Student: The target is a TrkA family potassium uptake protein from a Dehalococcoidia bacterium: MVLTDRPILGPKHILIVGSGELGATTAKALVDQGNTVHVLDRTPGAFDRLPSGAVEEQRIIPVVGDGTSHDDLVRAGIREVDVFMSTMRNDSDNILSAQVAKHEFNVDVVVCRVDDPDLQSMYEELGLITIGATSLLVEVAVQTATA

The starting nanobody, numbered sequentially rather than by an antibody scheme, is: QVQLVESGGGLVQPGGSLRLSCAASGSNFRVRLSGWYRQAPGKQRELVAHIFYSGQILYADSVKGRFTISRDNAKNTVYLQMNSLKPEDTAVYYCNEIRGDDDDDDGEGGASYESWGQGTQVTVSS

This is the structural model for those sequences.
């Protein structure tokens, strides 16, 4: 029997920085797949976007703090996670926290939101796994408009 | 609007040493991360060293024990001391900084920003 059979076995531990629309929606999707998710945000009100049942059942663990702070990342459990995602609004904050996660804490999978396409391209060349909400929306909009 | 200017590159024999400097100007914001990257011909740019605001330092495995990063906050300058240089160290070396305000009362998008220098060539050849 293999614990690595993903649909049934081997849930991941994930730290998401940012509980805005992207971060909270991603946290919900990951919890629905059976994962444990820590969500770090400076603003306690941002946690209102999180599904209350998952928070009450401790499947989503909200942590108040600064995602660019070493100490706050440790409090949020960065040493114990398999996956880190930075989803804040500011690209440089996301890059800073992702660099800390990847290089200081050696997290296995580090994903970094970078909305500026030029900046996204540069940091992908540097080996970061990036997601660009603007790039994805533009791609879909252009494809839809010219279909 | 931070300007980063690298200096100290050049041609050196294997086993030699160089000290790179990266001077920053035009910023009132506190440095959160200073680092050196390098790009050899035909290769991707790679991390060489970071020094975090916390004081924590990270080196790439390929340079560990030979290179030393340091920062002089009074001179607003980050250094890379490179000893025991090898032909494999030949590259353009870039400095990078992320700076930001430590005020937690956020403004939109203005908390942190990064800057890159234009690079300095290091060539290790006999």
């Amino acid at each position: 029997m293999v614990l690595t059979d993903r649909p049934i076995l081997g849930p991941k531990h994930i730290l998401i920085v940012g509980s805005g629309e992207l971060g909270a929606t991603t946290a919900k999707a990951l919890v629905d797949q059976g994962n444990t998710v820590h969500v770090l945000d400076r603003t306690p009100g941002a946690f209102d976007r999180l599904p209350s049942g998952a928070v009450e059942e401790q499947r989503i663990i909200p942590v108040v703090g600064d995602g660019t702070s070493h100490d706050d990342l440790v409090r949020a459990g960065i040493r114990e996670v398999d996956v880190f995602m930075s989803t804040m609004r500011n690209d440089s904050d996301n890059i800073l926290s992702a660099q800390v996660a990847k290089h200081e804490f050696n997290v296995d999978v580090v994903v970094c939101r970078v909305d500026d396409p030029d900046l996204q391209s540069m940091y992908e060349e540097l080996g970061l796994i990036t997601i660009g909400a603007t790039s994805l929306l533009v791609e879909v909009a252009v494809q839809t408009a010219t279909a | 609007q931070v300007q980063l200017v690298e200096s100290g590159g050049g041609l050196v024999q294997p086993g030699g040493s160089l000290r790179l400097s990266c001077a920053a100007s035009g910023s009132n914001f506190r440095v959160r991360l200073s680092g050196w990257y390098r790009q050899a011909p035909g290769k991707q740019r790679e991390l060489v060293a970071h020094i975090f605001y916390s004081g924590q330092i990270l080196y790439a495995d390929s340079v560990k024990g030979r290179f030393t990063i340091s920062r002089d906050n009074a001179k607003n300058t980050v250094y890379l001391q490179m000893n025991s240089l090898k032909p494999e160290d030949t590259a353009v070396y870039y400095c990078n900084e992320i700076r930001g305000d430590d005020d937690d009362d956020d403004g939109e998008g203005g908390a942190s920003y990064e800057s890159w220098g234009q690079g300095t060539q290091v060539t290790v050849s006999s």

Where do they meet?

Tutor: Mostly on the target's helices, from Ser92 to Glu104 and from Leu119 to Leu126, against all three CDR loops and part of the framework. Every structure and binding effect here is computed, not measured. Substitutions are always in the binder, and the residues they touch are the target's.

Student: CDR1's Arg32 hydrogen-bonds to Thr68 and rests on Leu96. What does lysine in its place do?

Tutor: Predicted affinity is essentially unchanged, so we keep the starting design. Lysine retains Leu96 but loses the hydrogen bond, which apparently contributes little.

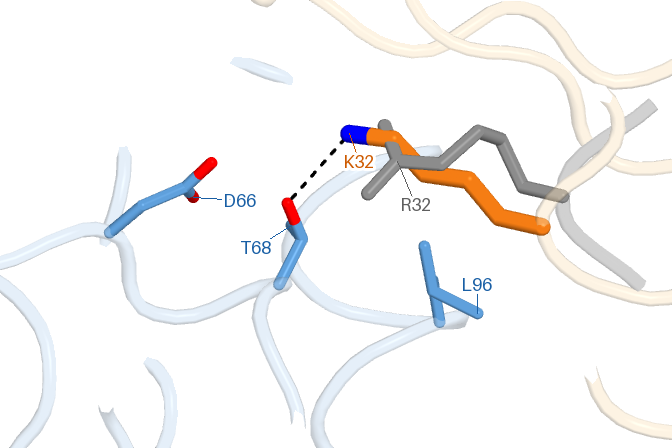
Lysine in place of Arg32 near Asp66, Thr68 and Leu96, with the old side chain gray, the new one orange and target residues blue. Throughout, dashed lines are the polar contacts of just the one model drawn; a bond that most other predictions lack is treated as absent in the text.

Student: What about tyrosine in place of Asp104 and leucine in place of Gly109, two CDR3 residues without steady contacts?

Tutor: That design is predicted to bind worse. It has no reliable docked position, so contacts cannot tell us why.

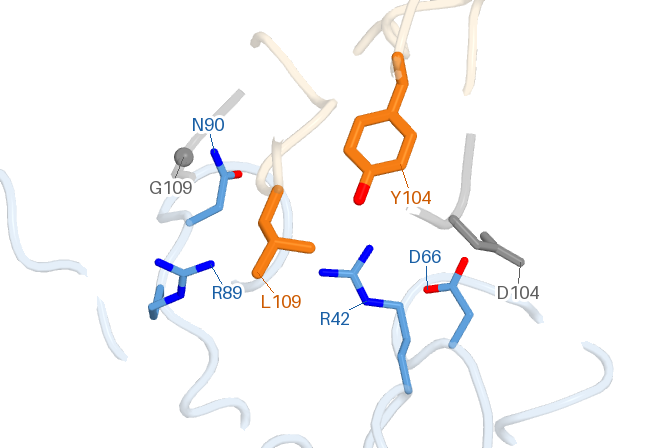
Tyrosine in place of Asp104 and leucine in place of Gly109, overlaid on the earlier pose near Arg42, Asp66, Arg89 and Asn90.

Student: Suppose we put tyrosine in place of Gly109, glutamine in place of Gly110 and phenylalanine in place of Glu114. The glycines have no steady partners, while Glu114 touches Leu119 and Tyr123 and bonds to Ser92 through its backbone.

Tutor: Predicted affinity falls, and the binding arrangement becomes uncertain. The loop may need glycine's flexibility, or the ring may fit poorly.

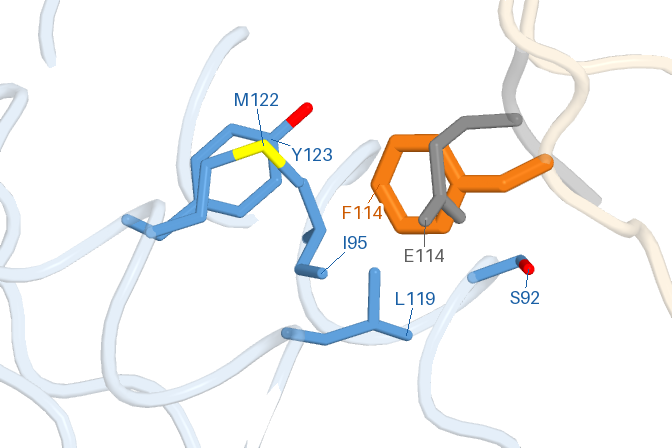
Phenylalanine in place of Glu114, with Ser92, Ile95, Leu119, Met122 and Tyr123.

Student: And leucine in place of Arg32, which meets Thr68 and Leu96, with asparagine in place of CDR2's Gln56, which lies against Glu104?

Tutor: The pair is predicted to improve binding, making this the best design so far. Leu32 keeps only the Leu96 contact, a natural nonpolar match, and the shorter Asn56 adds a hydrogen bond to Glu104. The binder's Ser112 also trades packing for a bond to Asp93's backbone. Either substitution could be responsible.

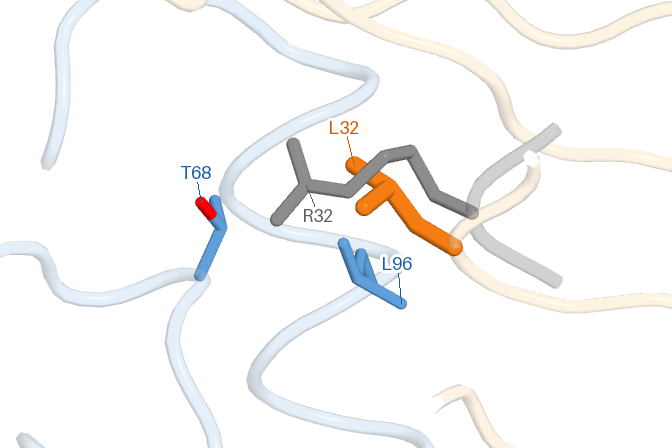
Leucine in place of Arg32, beside Thr68 and Leu96.

Student: Leu33 touches Leu96 and Gln99, Phe52 covers Val100, His103 and Glu104, and Asn56 bonds to Glu104. What happens with valine in place of Leu33, glycine in place of Phe52 and lysine in place of Asn56?

Tutor: Predicted affinity falls sharply, and no convincing complex emerges. Removing the ring plausibly leaves a hole over the helix, though the other substitutions may share the blame.

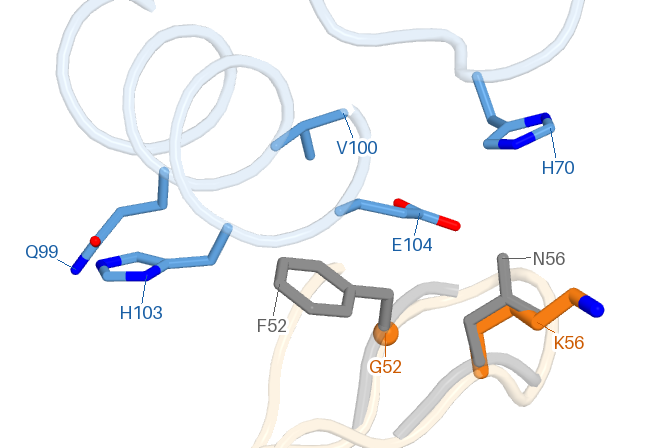
Lysine in place of Asn56 and glycine in place of Phe52, overlaid on the earlier pose near Val100, His103 and Glu104.

Student: What of serine alone in place of Gly109, which has no regular partner?

Tutor: It is predicted to bind about equally well, so glycine stays. Serine only grazes Arg42, probably too lightly to matter.

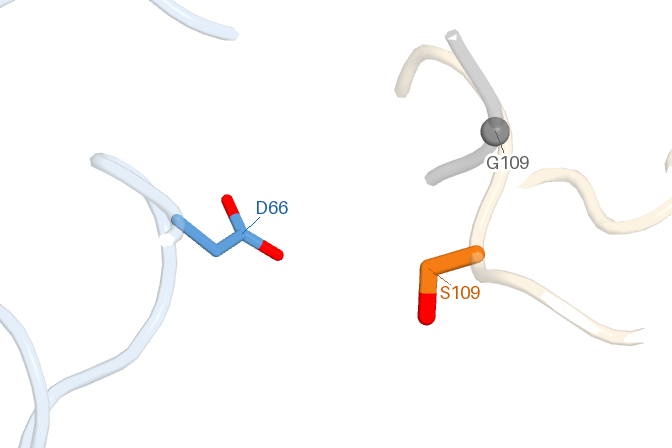
Serine in place of Gly109 near Asp66, with the old binder overlaid on the new pose.

Student: Ser54 touches His70 and hydrogen-bonds to Glu104, while the binder's Asn96 just brushes Tyr123. How about phenylalanine in place of Ser54 and valine in place of Asn96?

Tutor: They are predicted to impair binding severely, leaving no trustworthy pose. Phenylalanine is bulky and lacks a hydroxyl to offer Glu104, which may explain it, but valine's effect cannot be separated out.

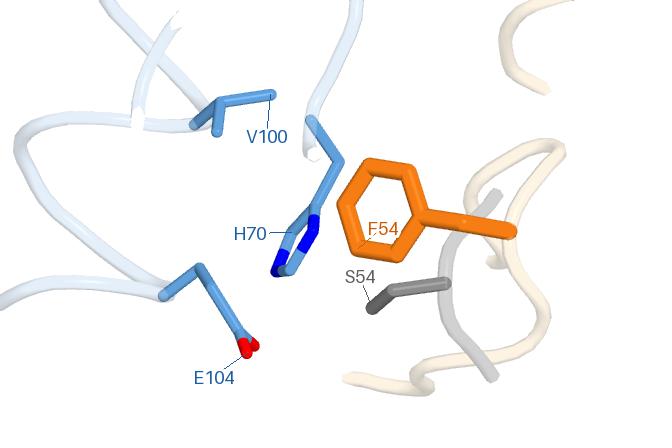
Phenylalanine in place of Ser54, with His70, Val100 and Glu104.

Student: CDR2's Leu58 sits against His103. What does tyrosine in its place do?

Tutor: Predicted affinity rises greatly, and this becomes the best design so far. Tyrosine touches the same histidine, while the binder's Trp116 loses contact with Leu126. A flat ring may pack better against histidine's ring, although the contacts alone don't explain so large a gain.

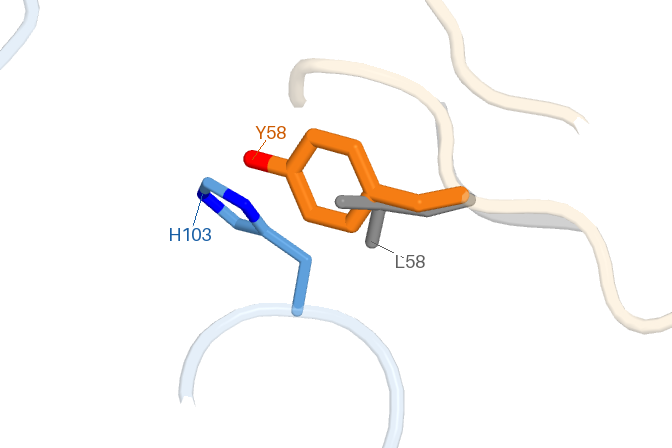
Tyrosine in place of Leu58, beside His103.

Student: Consider tyrosine in place of Gly107, which holds no contact, and threonine in place of Ser112, which hydrogen-bonds to Asp93.

Tutor: Predicted affinity hardly moves, so the pair is not adopted. Tyr107 finds no steady partner. Thr112 keeps the Asp93 bonds, adds bonds to Ser92 and packs against Thr68 and Asp93, so extra contacts need not mean tighter predicted binding.

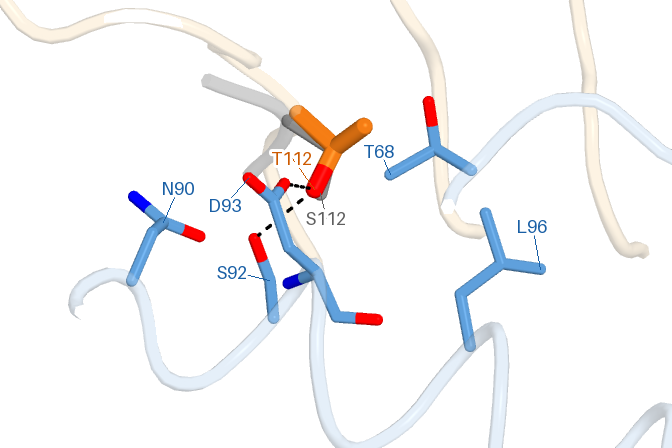
Threonine in place of Ser112, among Thr68, Asn90, Ser92, Asp93 and Leu96.

Student: And those same two substitutions with methionine in place of Glu114, which now bonds to Ser92 and Tyr123 and leans on that tyrosine?

Tutor: This design is predicted to bind better, and all three carry forward in the best design so far. Met114 gives up those hydrogen bonds and nestles against Ile95 and Tyr123. Since the other two were neutral together, methionine makes the difference in this setting, probably because a flexible, nonpolar chain suits that greasy patch better than a charge.

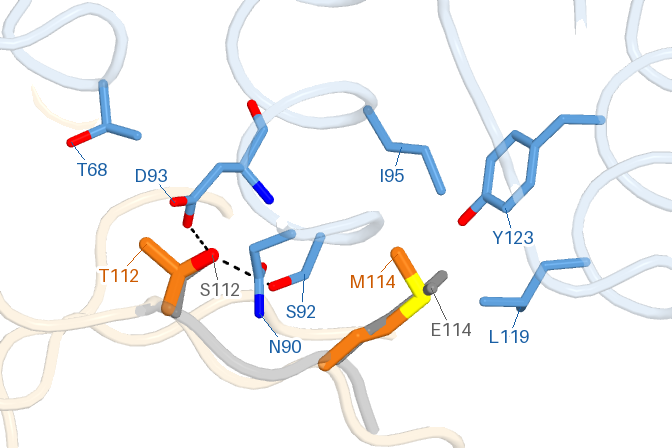
Threonine in place of Ser112 and methionine in place of Glu114, near Ser92, Asp93, Ile95 and Tyr123.

Student: Phe52 now spans Gln99, Val100, His103 and Glu104, Tyr58 meets His103, and Asp106 has no steady contact. What about tryptophan in place of Phe52, methionine in place of Tyr58 and leucine in place of Asp106?

Tutor: It is predicted to bind far worse, with its placement unresolved. Losing the ring at 58 is a likely contributor, and tryptophan may be too large at 52.

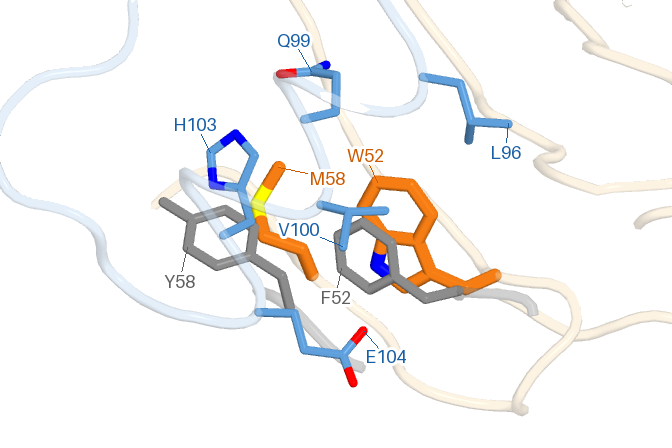
Tryptophan in place of Phe52 and methionine in place of Tyr58, with Leu96, Gln99, Val100, His103 and Glu104.

Student: Does proline in place of Asp101, a CDR3 residue lacking stable contacts, matter?

Tutor: Predicted binding stays level, and aspartate remains. Proline makes no lasting contact either, and the loop seems to tolerate its stiffness.

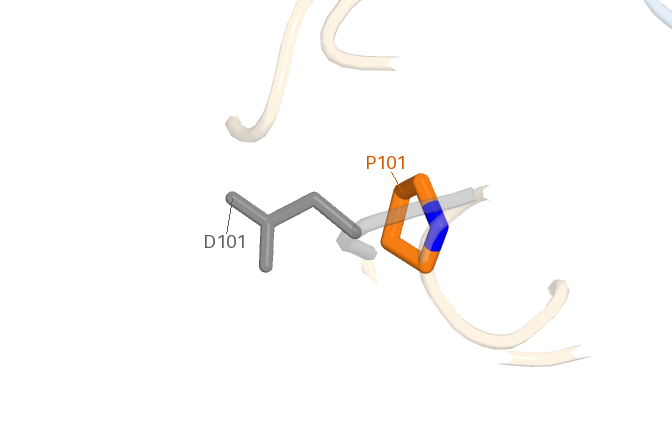
Proline in place of Asp101, with no target residue close enough to draw.

Student: What about tyrosines in place of Ser54, Ile98 and Gly109? Ser54 meets His70 and Glu104, Ile98 rests on Leu96, and Gly109 now skims Arg42.

Tutor: Predicted affinity falls steeply. Tyr54 still touches His70 but bonds to Asp71 instead of Glu104. Tyr98 keeps Leu96, reaches Ser92 and bonds to Tyr123, while Tyr109 only skims Arg42. Meanwhile Thr112 loses Thr68 and Ser92, and Met114 loses Ile95, suggesting that the added bulk displaces its neighbors.

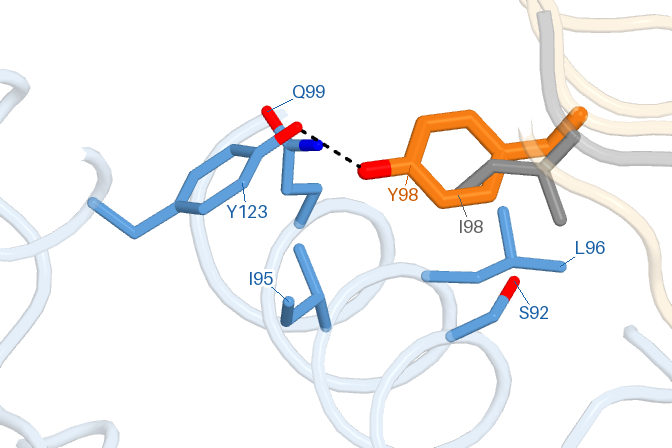
Tyrosine in place of Ile98, among Ser92, Ile95, Leu96, Gln99 and Tyr123.

Student: And proline in place of Asp104 with arginine in place of Glu108, neither having a steady target partner?

Tutor: The design is predicted to bind much as before and is set aside. Neither new residue engages the target consistently, which may be why the altered charge matters little.

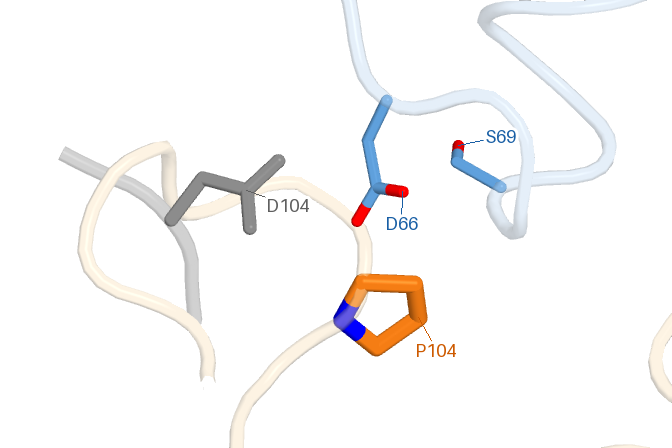
Proline in place of Asp104 near Asp66 and Ser69, with the old binder overlaid on the new pose.

Student: How does phenylalanine fare in place of Leu32, against Leu96?

Tutor: Predicted affinity holds steady, so leucine stays. The ring reaches Leu96 and nothing new, suggesting a tolerant position.

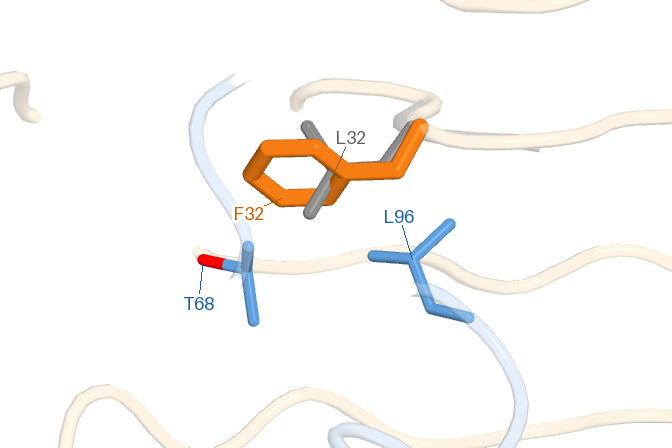
Phenylalanine in place of Leu32, beside Thr68 and Leu96.

Student: Which design is best overall?

Tutor: The one carrying Leu32, Asn56, Tyr58, Tyr107, Thr112 and Met114, which has a confidently modelled interface and is predicted to bind far better than the start: QVQLVESGGGLVQPGGSLRLSCAASGSNFRVLLSGWYRQAPGKQRELVAHIFYSGNIYYADSVKGRFTISRDNAKNTVYLQMNSLKPEDTAVYYCNEIRGDDDDDDYEGGATYMSWGQGTQVTVSS

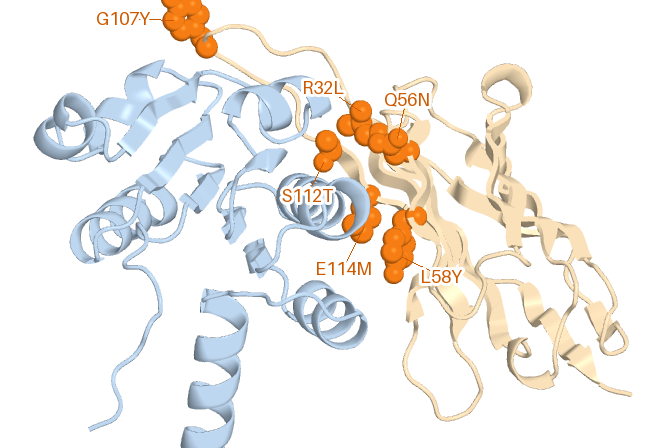
The final complex, target pale blue and binder pale orange, with side chains that differ from the start as orange spheres.

Student: So what does this target want?

Tutor: The predictions most clearly favor tyrosine at binder position 58 against His103, and flexible, nonpolar methionine at 114 against Ile95 and Tyr123. They are also consistent with nonpolar side chains at 32, 33 and 98 around Leu96, phenylalanine at 52 over Val100, and small hydrogen-bonding residues at 54 and 56 for Glu104 and at 112 for Asp93.

They discourage big rings at 54 or 98 and either removing or enlarging the ring at 52, though these warnings all come from combined substitutions. The stretch of CDR3 from 101 to 109 makes little contact and shows no predicted gain when changed on its own.